A binder for this site has to cover hydrophobic side chains on several helices while accommodating the charged and polar groups scattered among them. The target was small ribosomal subunit protein uS15 from Thermomicrobium roseum, and the binder was a nanobody. All structures and binding effects below came from computation, with nothing measured in an assay.

Target sequence: MALYKAQKAAIIEQFRQHENDTGSTEVQVALLTERINILTEHLREHKHDYHSRRGLMKLVGQRRRLLRYLKRTDAQRYQALIQRLGLRG

Starting nanobody: QWQLVESGGGLVQAGGSLRLSCTASGFSIRSYIMGWYRQTAGNEREWVAVISVGGMTLYADSVKGRFTISRDNAKNTVYLQMNSLKPEDTAVYYCTATGVRSPLDYGDAYWGQGTPVTVSS

Folding the sequences together gives this model.
């Protein structure tokens, strides 16, 4: 079993809002944040990988849209999420 | 040329502790998800612990509270601190790394050769 599948499952478990939640806003933001962190570190060593840089910007935009939605619809959940992930408001 | 080398395994009495190390060569672990698996004879490899690039950690229920995974990117090394060891923890422990293939996909995993751990009763 690939490690990324174990990591994805573990992120889902840690951020799920209920037992069967695999797709809530918190889970999606957490999965995006891990992918963003991986690409960010990759690009420090591979500065001319423009394909990955473009992909990183797309993921950052997706996360921003989800966070904006959560902040608008449930500010308490938004605050809890950004604190758990070490993100700034 | 890319290698993961585990060390620190051995024979220990139940209740004891061991610290496993996994040092990478040929690549930097900084951009890699790192983890530990274990395998007993005749069974599939079992996930034990994972540490994300951002430092988030998660553990299998069977080791939660007893094992701690950590990473030291400057030393290119991942650790597994194993406390309160039980005979059921007897296995070959494997270090593994997964990184980027593309923005939407992960590359193939790198695996170490394994370090045996035996916990006697």
């Amino acid at each position: 079993m690939a490690l990324y599948k174990a990591q994805k499952a573990a992120i889902i478990e840690q951020f799920r809002q209920h037992e069967n939640d695999t797709g809530s806003t918190e889970v999606q933001v957490a999965l995006l944040t891990e992918r963003i962190n991986i690409l960010t570190e990759h690009l420090r060593e591979h500065k001319h990988d423009y394909h990955s840089r473009r992909g990183l910007m797309k993921l950052v935009g997706q996360r921003r849209r989800l966070l904006r939605y959560l902040k608008r619809t449930d500010a308490q959940r938004y605050q809890a999420l950004i604190q758990r992930l070490g993100l700034r408001g | 040329q890319w290698q993961l080398v585990e060390s620190g395994g051995g024979l220990v009495q139940a209740g004891g502790s061991l610290r496993l190390s996994c040092t990478a060569s040929g690549f930097s672990i900084r951009s890699y998800i790192m983890g530990w698996y274990r395998q007993t004879a005749g069974n599939e490899r079992e996930w034990v612990a994972v540490i994300s690039v951002g430092g988030m950690t998660l553990y299998a229920d069977s080791v939660k509270g007893r094992f701690t995974i950590s990473r030291d990117n400057a030393k290119n090394t991942v650790y597994l601190q194993m406390n309160s060891l039980k005979p059921e923890d007897t296995a070959v422990y494997y270090c593994t790394a997964t990184g980027v293939r593309s923005p939407l996909d992960y590359g193939d995993a790198y695996w170490g050769q394994g370090t045996p751990v035996t916990v006697s009763s």

Numbering runs sequentially along each chain, not by an antibody scheme. Each candidate carried mutations in the nanobody and was compared with the parent sequence, the best design up to that point.

## Candidate 1: M34→L + V100→I

The pair M34→L + V100→I was predicted to improve binding and was carried forward. In CDR3, isoleucine lay against target I38, L39 and H42, as valine had, and its extra carbon may have filled this largely hydrophobic patch better. CDR1 position 34 only grazed target L3 with either side chain. Framework Y37 also gained a hydrogen bond to the backbone of target L3. Neither mutation could be credited alone.

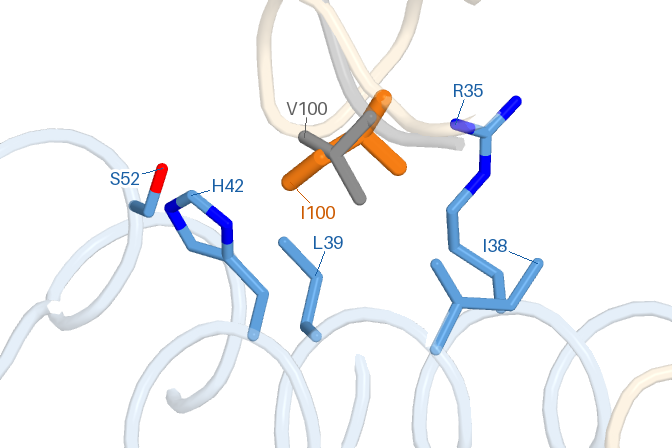
V100→I beside target R35, I38, L39, H42 and S52, with the old side chain gray, the new one orange and target residues blue. These views use one predicted model apiece and draw its polar contacts as dashes; the text counts only contacts that most of the models share.

## Candidate 2: G54→S

G54→S, in CDR2, ranked better and joined the parent sequence. Glycine had hydrogen-bonded to target E34 through its backbone. Serine kept that bond and added one from its hydroxyl, while binder S52 settled against target Q7 and E34. A carboxylate can accept several hydrogen bonds, which probably explained the value of another small donor.

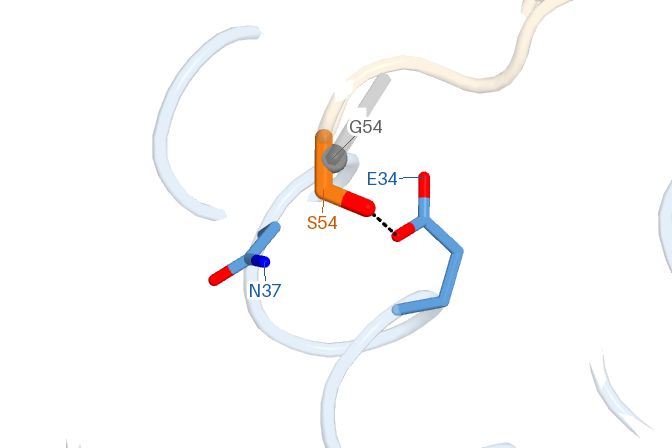
G54→S with target E34 and N37.

## Candidate 3: P103→I + D105→Q

P103→I + D105→Q came out behind in the prediction. The CDR3 proline had rested on target L39, H51, S52 and G55. Isoleucine lost L39 and S52, although its backbone hydrogen-bonded to target R35, and position 105 stayed peripheral. Proline's compact ring may have suited this surface and steadied the loop, but its effect was not isolated.

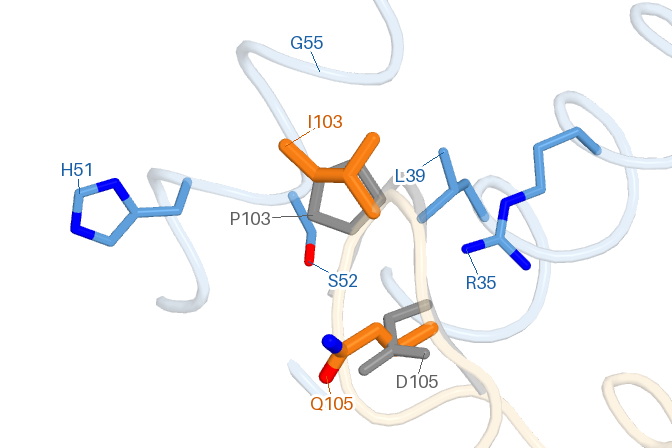
P103→I + D105→Q near target R35, L39, H51, S52 and G55.

## Candidate 4: R30→T + S102→T

With R30→T + S102→T, the nanobody was predicted to bind more weakly. CDR1 position 30 still touched target E41 and no longer held a positive charge near target R44, while CDR3 position 102 hardly reached target H51 either way. These local changes did not explain the result, though CDR2 lost packing against target E34 and N37.

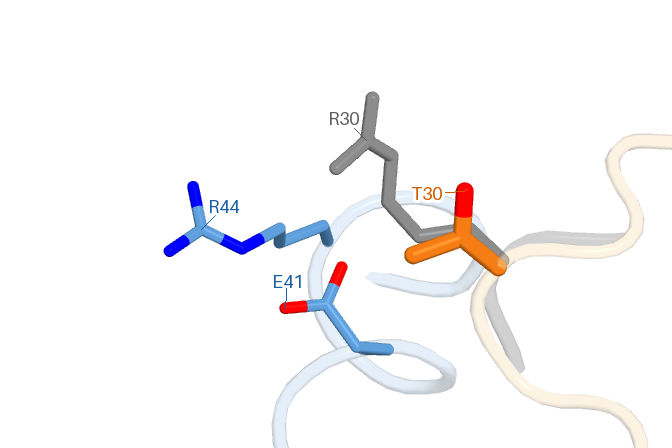
R30→T beside target E41 and R44.

## Candidate 5: M56→I + L104→Y

M56→I + L104→Y was predicted to stabilize the complex, and both mutations were kept. In CDR2, methionine had covered target I11, Q14 and F15, whereas the shorter, branched isoleucine covered A10, I11 and Q14. In CDR3, leucine had merely brushed target R35, while tyrosine reached target L59. Either change in packing could have supplied the gain.

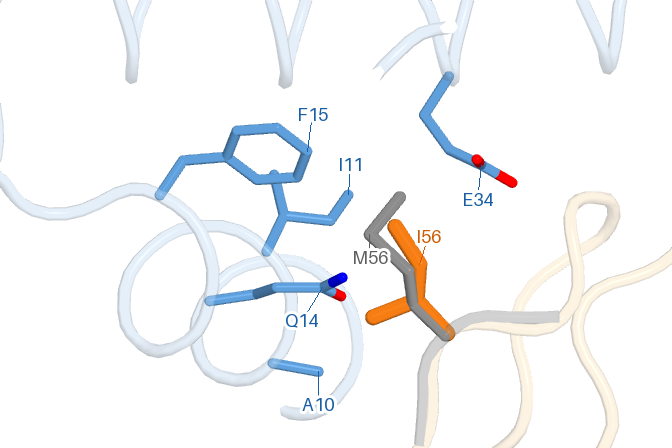
M56→I with target A10, I11, Q14, F15 and E34.

## Candidate 6: I33→Y + T57→L

I33→Y + T57→L ranked far worse. In the parent sequence, I33 of CDR1 sat against target L3, Y4 and Q7, while T57 of CDR2 scarcely met target A10. The mutant could not be placed reliably, so its contacts were unknown. An aromatic ring may have been too large for position 33.

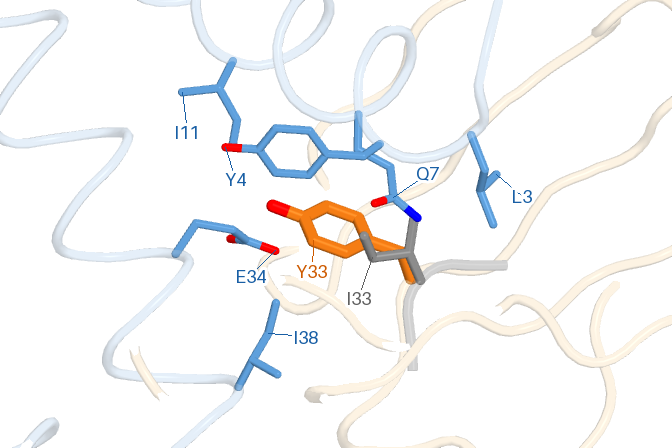
The site of I33→Y, with target L3, Y4, Q7, I11, E34 and I38.

## Candidate 7: Y104→Q

Y104→Q came out about level in the prediction, and the parent sequence kept tyrosine. Glutamine gave up the contact with target L59 and only skimmed target R35. That contact therefore seemed dispensable, suggesting that M56→I had mattered more in candidate 5.

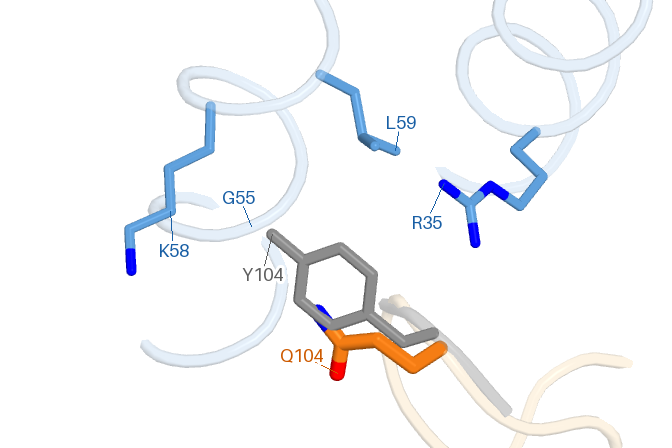
Y104→Q near target R35, G55, K58 and L59.

## Candidate 8: V50→L

V50→L was predicted to impair binding severely. Leucine touched the same target residues as valine, L3, A6 and Q7. Elsewhere in CDR2, however, S52 lost its packing on target E34, and I56 lost target A10 and Q14. The longer side chain probably acted as a wedge, holding its own contacts while displacing its neighbors.

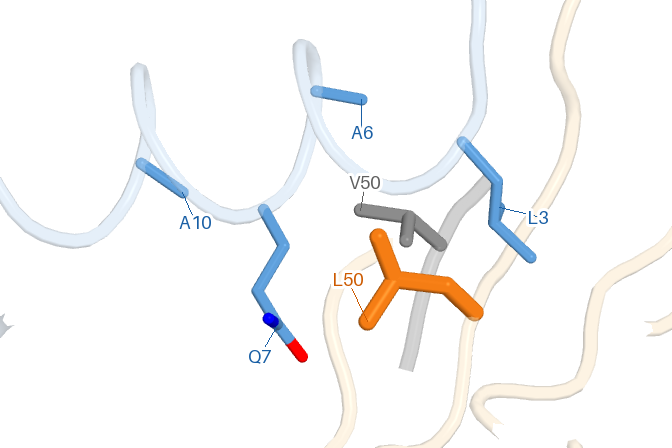
V50→L against target L3, A6, Q7 and A10.

## Candidate 9: Y106→S

Y106→S fell far behind in the prediction. This CDR3 tyrosine had lain against target Y4 and R35 and hydrogen-bonded to target Q7, whereas serine barely reached Y4. Binder I100 and P103 also lost target H42 and S52, respectively. A hydroxyl apparently achieved little without the ring that supplied reach and packing surface.

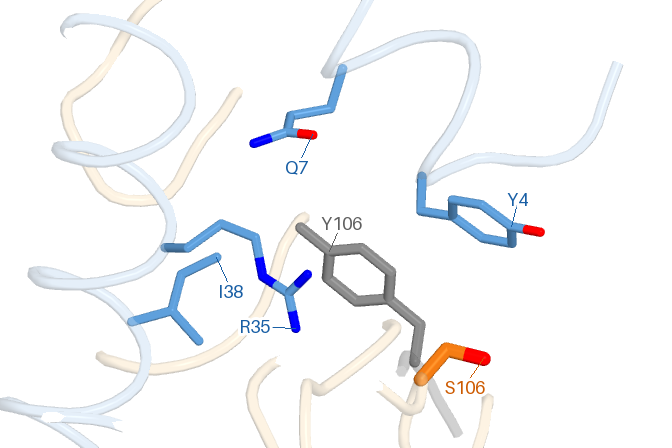
Y106→S with target Y4, Q7, R35 and I38.

## Candidate 10: I33→R

I33→R was predicted to destabilize the complex greatly. No trustworthy arrangement emerged to compare with isoleucine's packing on target L3, Y4 and Q7. A long, charged side chain was plausibly hard to bury there, consistent with the size limit suspected for tyrosine.

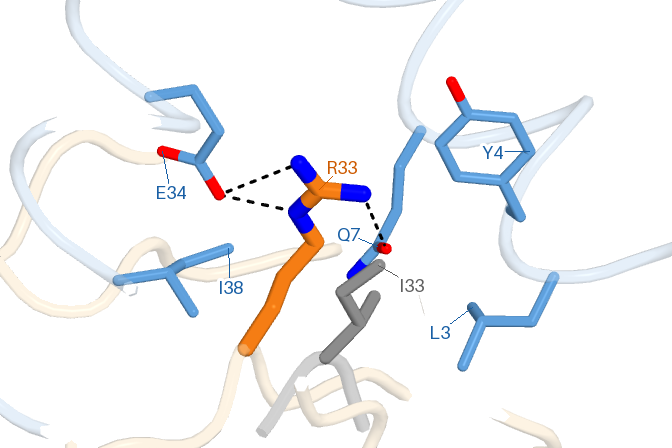
The site of I33→R, with target L3, Y4, Q7, E34 and I38.

## Candidate 11: R30→H + V50→N

R30→H + V50→N ranked much worse. Histidine added hydrogen bonds to target E41 and contact with E45, and asparagine replaced valine's packing on target Q7 with a hydrogen bond. Meanwhile, binder S52 and the backbone of S54 lost their bonds to target E34. The new polar contacts seemingly could not repay that loss. As with leucine, replacing V50 may have disturbed CDR2, although histidine could have shared the cost.

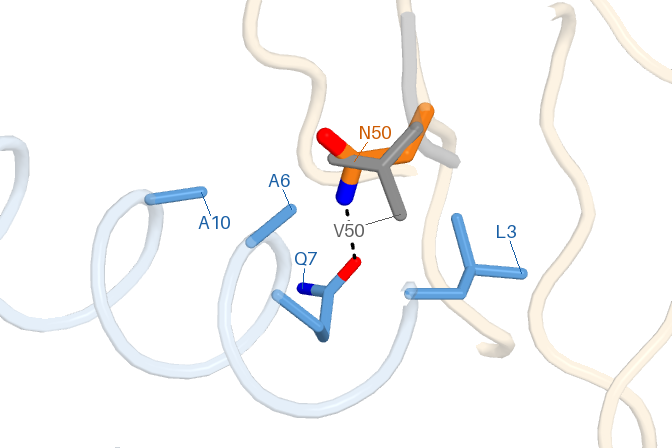
V50→N against target L3, A6, Q7 and A10.

## Candidate 12: L34→M + G35→M

The candidate carrying L34→M + G35→M was predicted to bind far more weakly. Both CDR1 positions had made only glancing contact with target L3, and the mutant's placement was uncertain. Because the starting design had accommodated M34, suspicion fell on position 35, where there may have been no room for a large side chain.

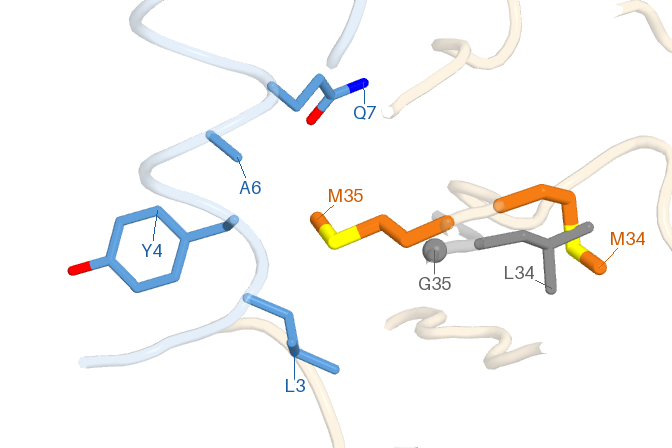
The sites of L34→M + G35→M, with target L3, Y4, A6 and Q7.

## Candidate 13: S54→K + I56→F

S54→K + I56→F came out far behind in the prediction. Lysine formed no salt bridge with target E34 and lay on target N37 instead, and binder positions 52 and 54 both lost their hydrogen bonds to E34. Phenylalanine touched target Q14 and F15 but left A10 and I11. Added bulk at either position could have dislodged CDR2.

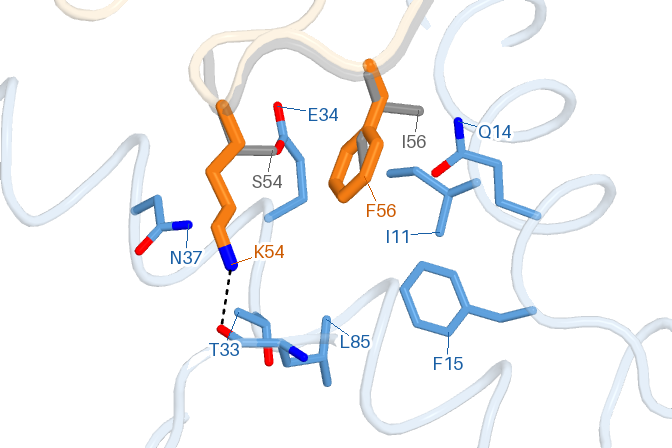
S54→K + I56→F among target I11, Q14, F15, E34 and N37.

## Candidate 14: I33→L + T57→R

I33→L + T57→R was predicted to impair binding. Leucine retained target L3, Y4 and Q7, arginine only brushed target A10 and Q14, and binder I56 lost its contact with Q14. Altered branching at 33 or a disturbance beside 56 might have been responsible, but the contacts did not settle which.

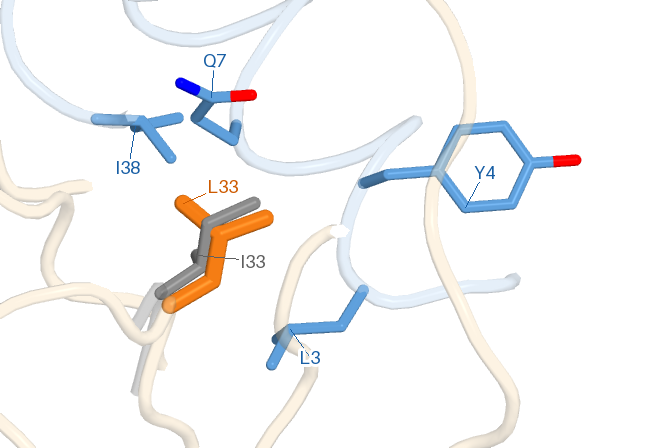
I33→L beside target L3, Y4, Q7 and I38.

## Candidate 15: S28→R + I100→T

S28→R + I100→T ranked worse. In CDR1, arginine touched target E45 without serine's hydrogen bond, though binder R30 gained a salt bridge to target E41. Threonine hydrogen-bonded to target R35 and kept I38 and H42, but both it and binder P103 lost target L39. Uncovering that leucine may have cost more than the polar contacts returned.

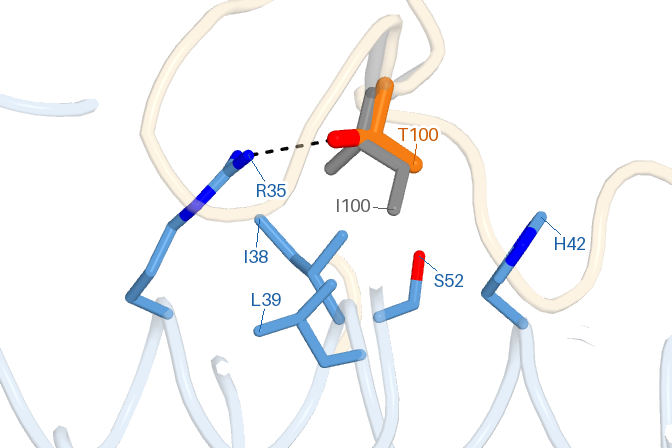
I100→T with target R35, I38, L39, H42 and S52.

## Candidate 16: Y106→P

Y106→P was predicted to destabilize the complex severely. Proline kept contact with target Y4 but lost the packing on R35 and the hydrogen bond to Q7. Binder I100 also lost target L39 and H42, and P103 lost its backbone bond to target R35. As with serine, removing tyrosine appeared to loosen much of CDR3.

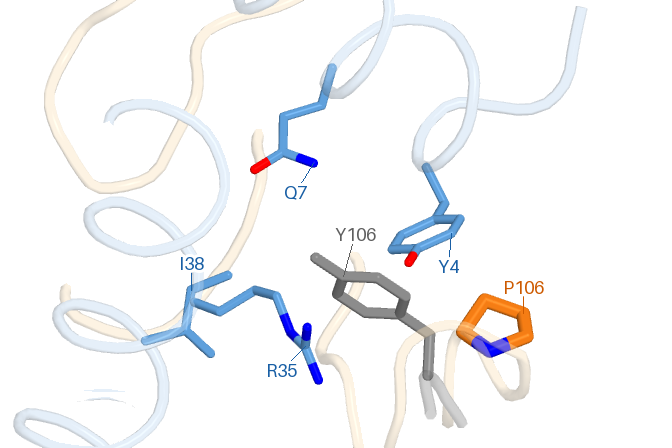
Y106→P near target Y4, Q7, R35 and I38.

## Candidate 17: I100→Y

I100→Y came out behind in the prediction. Tyrosine still covered target I38, L39 and H42 and added a hydrogen bond to target S52. However, binder S31 lost target H42, and Y106 lost its bond to target Q7. The larger ring probably gained its contacts at the expense of others.

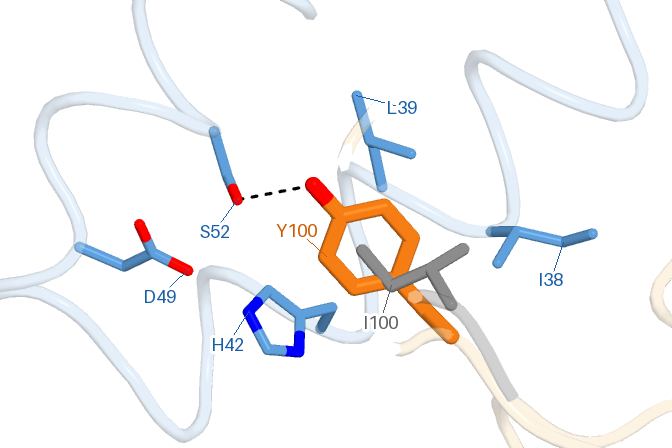
I100→Y beside target I38, L39, H42, D49 and S52.

## The resulting design and the target's preferences

Candidate 5 was the best overall. It carried M34→L + G54→S + M56→I + V100→I + L104→Y, ranked far better than the starting design, and had a confidently predicted interface.

Final nanobody: QWQLVESGGGLVQAGGSLRLSCTASGFSIRSYILGWYRQTAGNEREWVAVISVSGITLYADSVKGRFTISRDNAKNTVYLQMNSLKPEDTAVYYCTATGIRSPYDYGDAYWGQGTPVTVSS

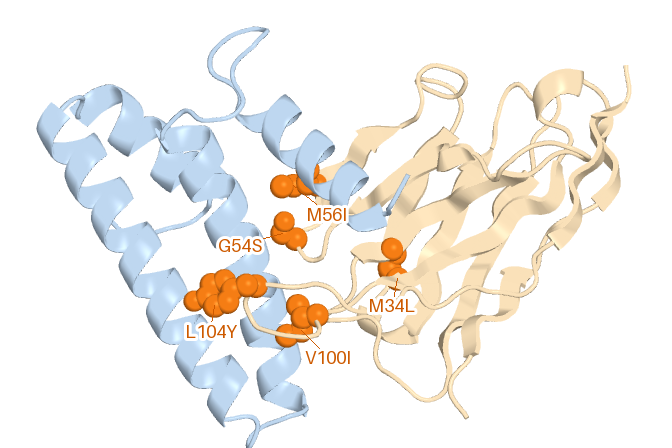
The whole final complex, with the target pale blue, the binder pale orange and side chains that differ from the start as orange spheres.

Along the target's first helix, the predictions favored compact, branched hydrophobic side chains: binder I33 and V50 over target L3 and Q7, and probably I56 over target A10, I11 and Q14. Framework Y37 and W47 also met the target's N-terminus, but were never varied. At target E34, the preference was for small hydrogen-bond donors, supplied by binder S52, S54 and the CDR2 backbone.

In CDR3, the predictions favored a medium-sized aliphatic residue at 100 against target I38, L39 and H42, and tyrosine at 106 to span target Y4, Q7 and R35. Proline at 103 seemed worth keeping, whereas position 104 accepted either tyrosine or glutamine.

The predictions argued against removing Y106, adding bulk at 33 or 50 and probably at 35, and placing an aromatic ring at 100. Extra hydrogen bonds were favored where they left the surrounding fit intact, but not where they came at the price of hydrophobic packing or the bonds around target E34.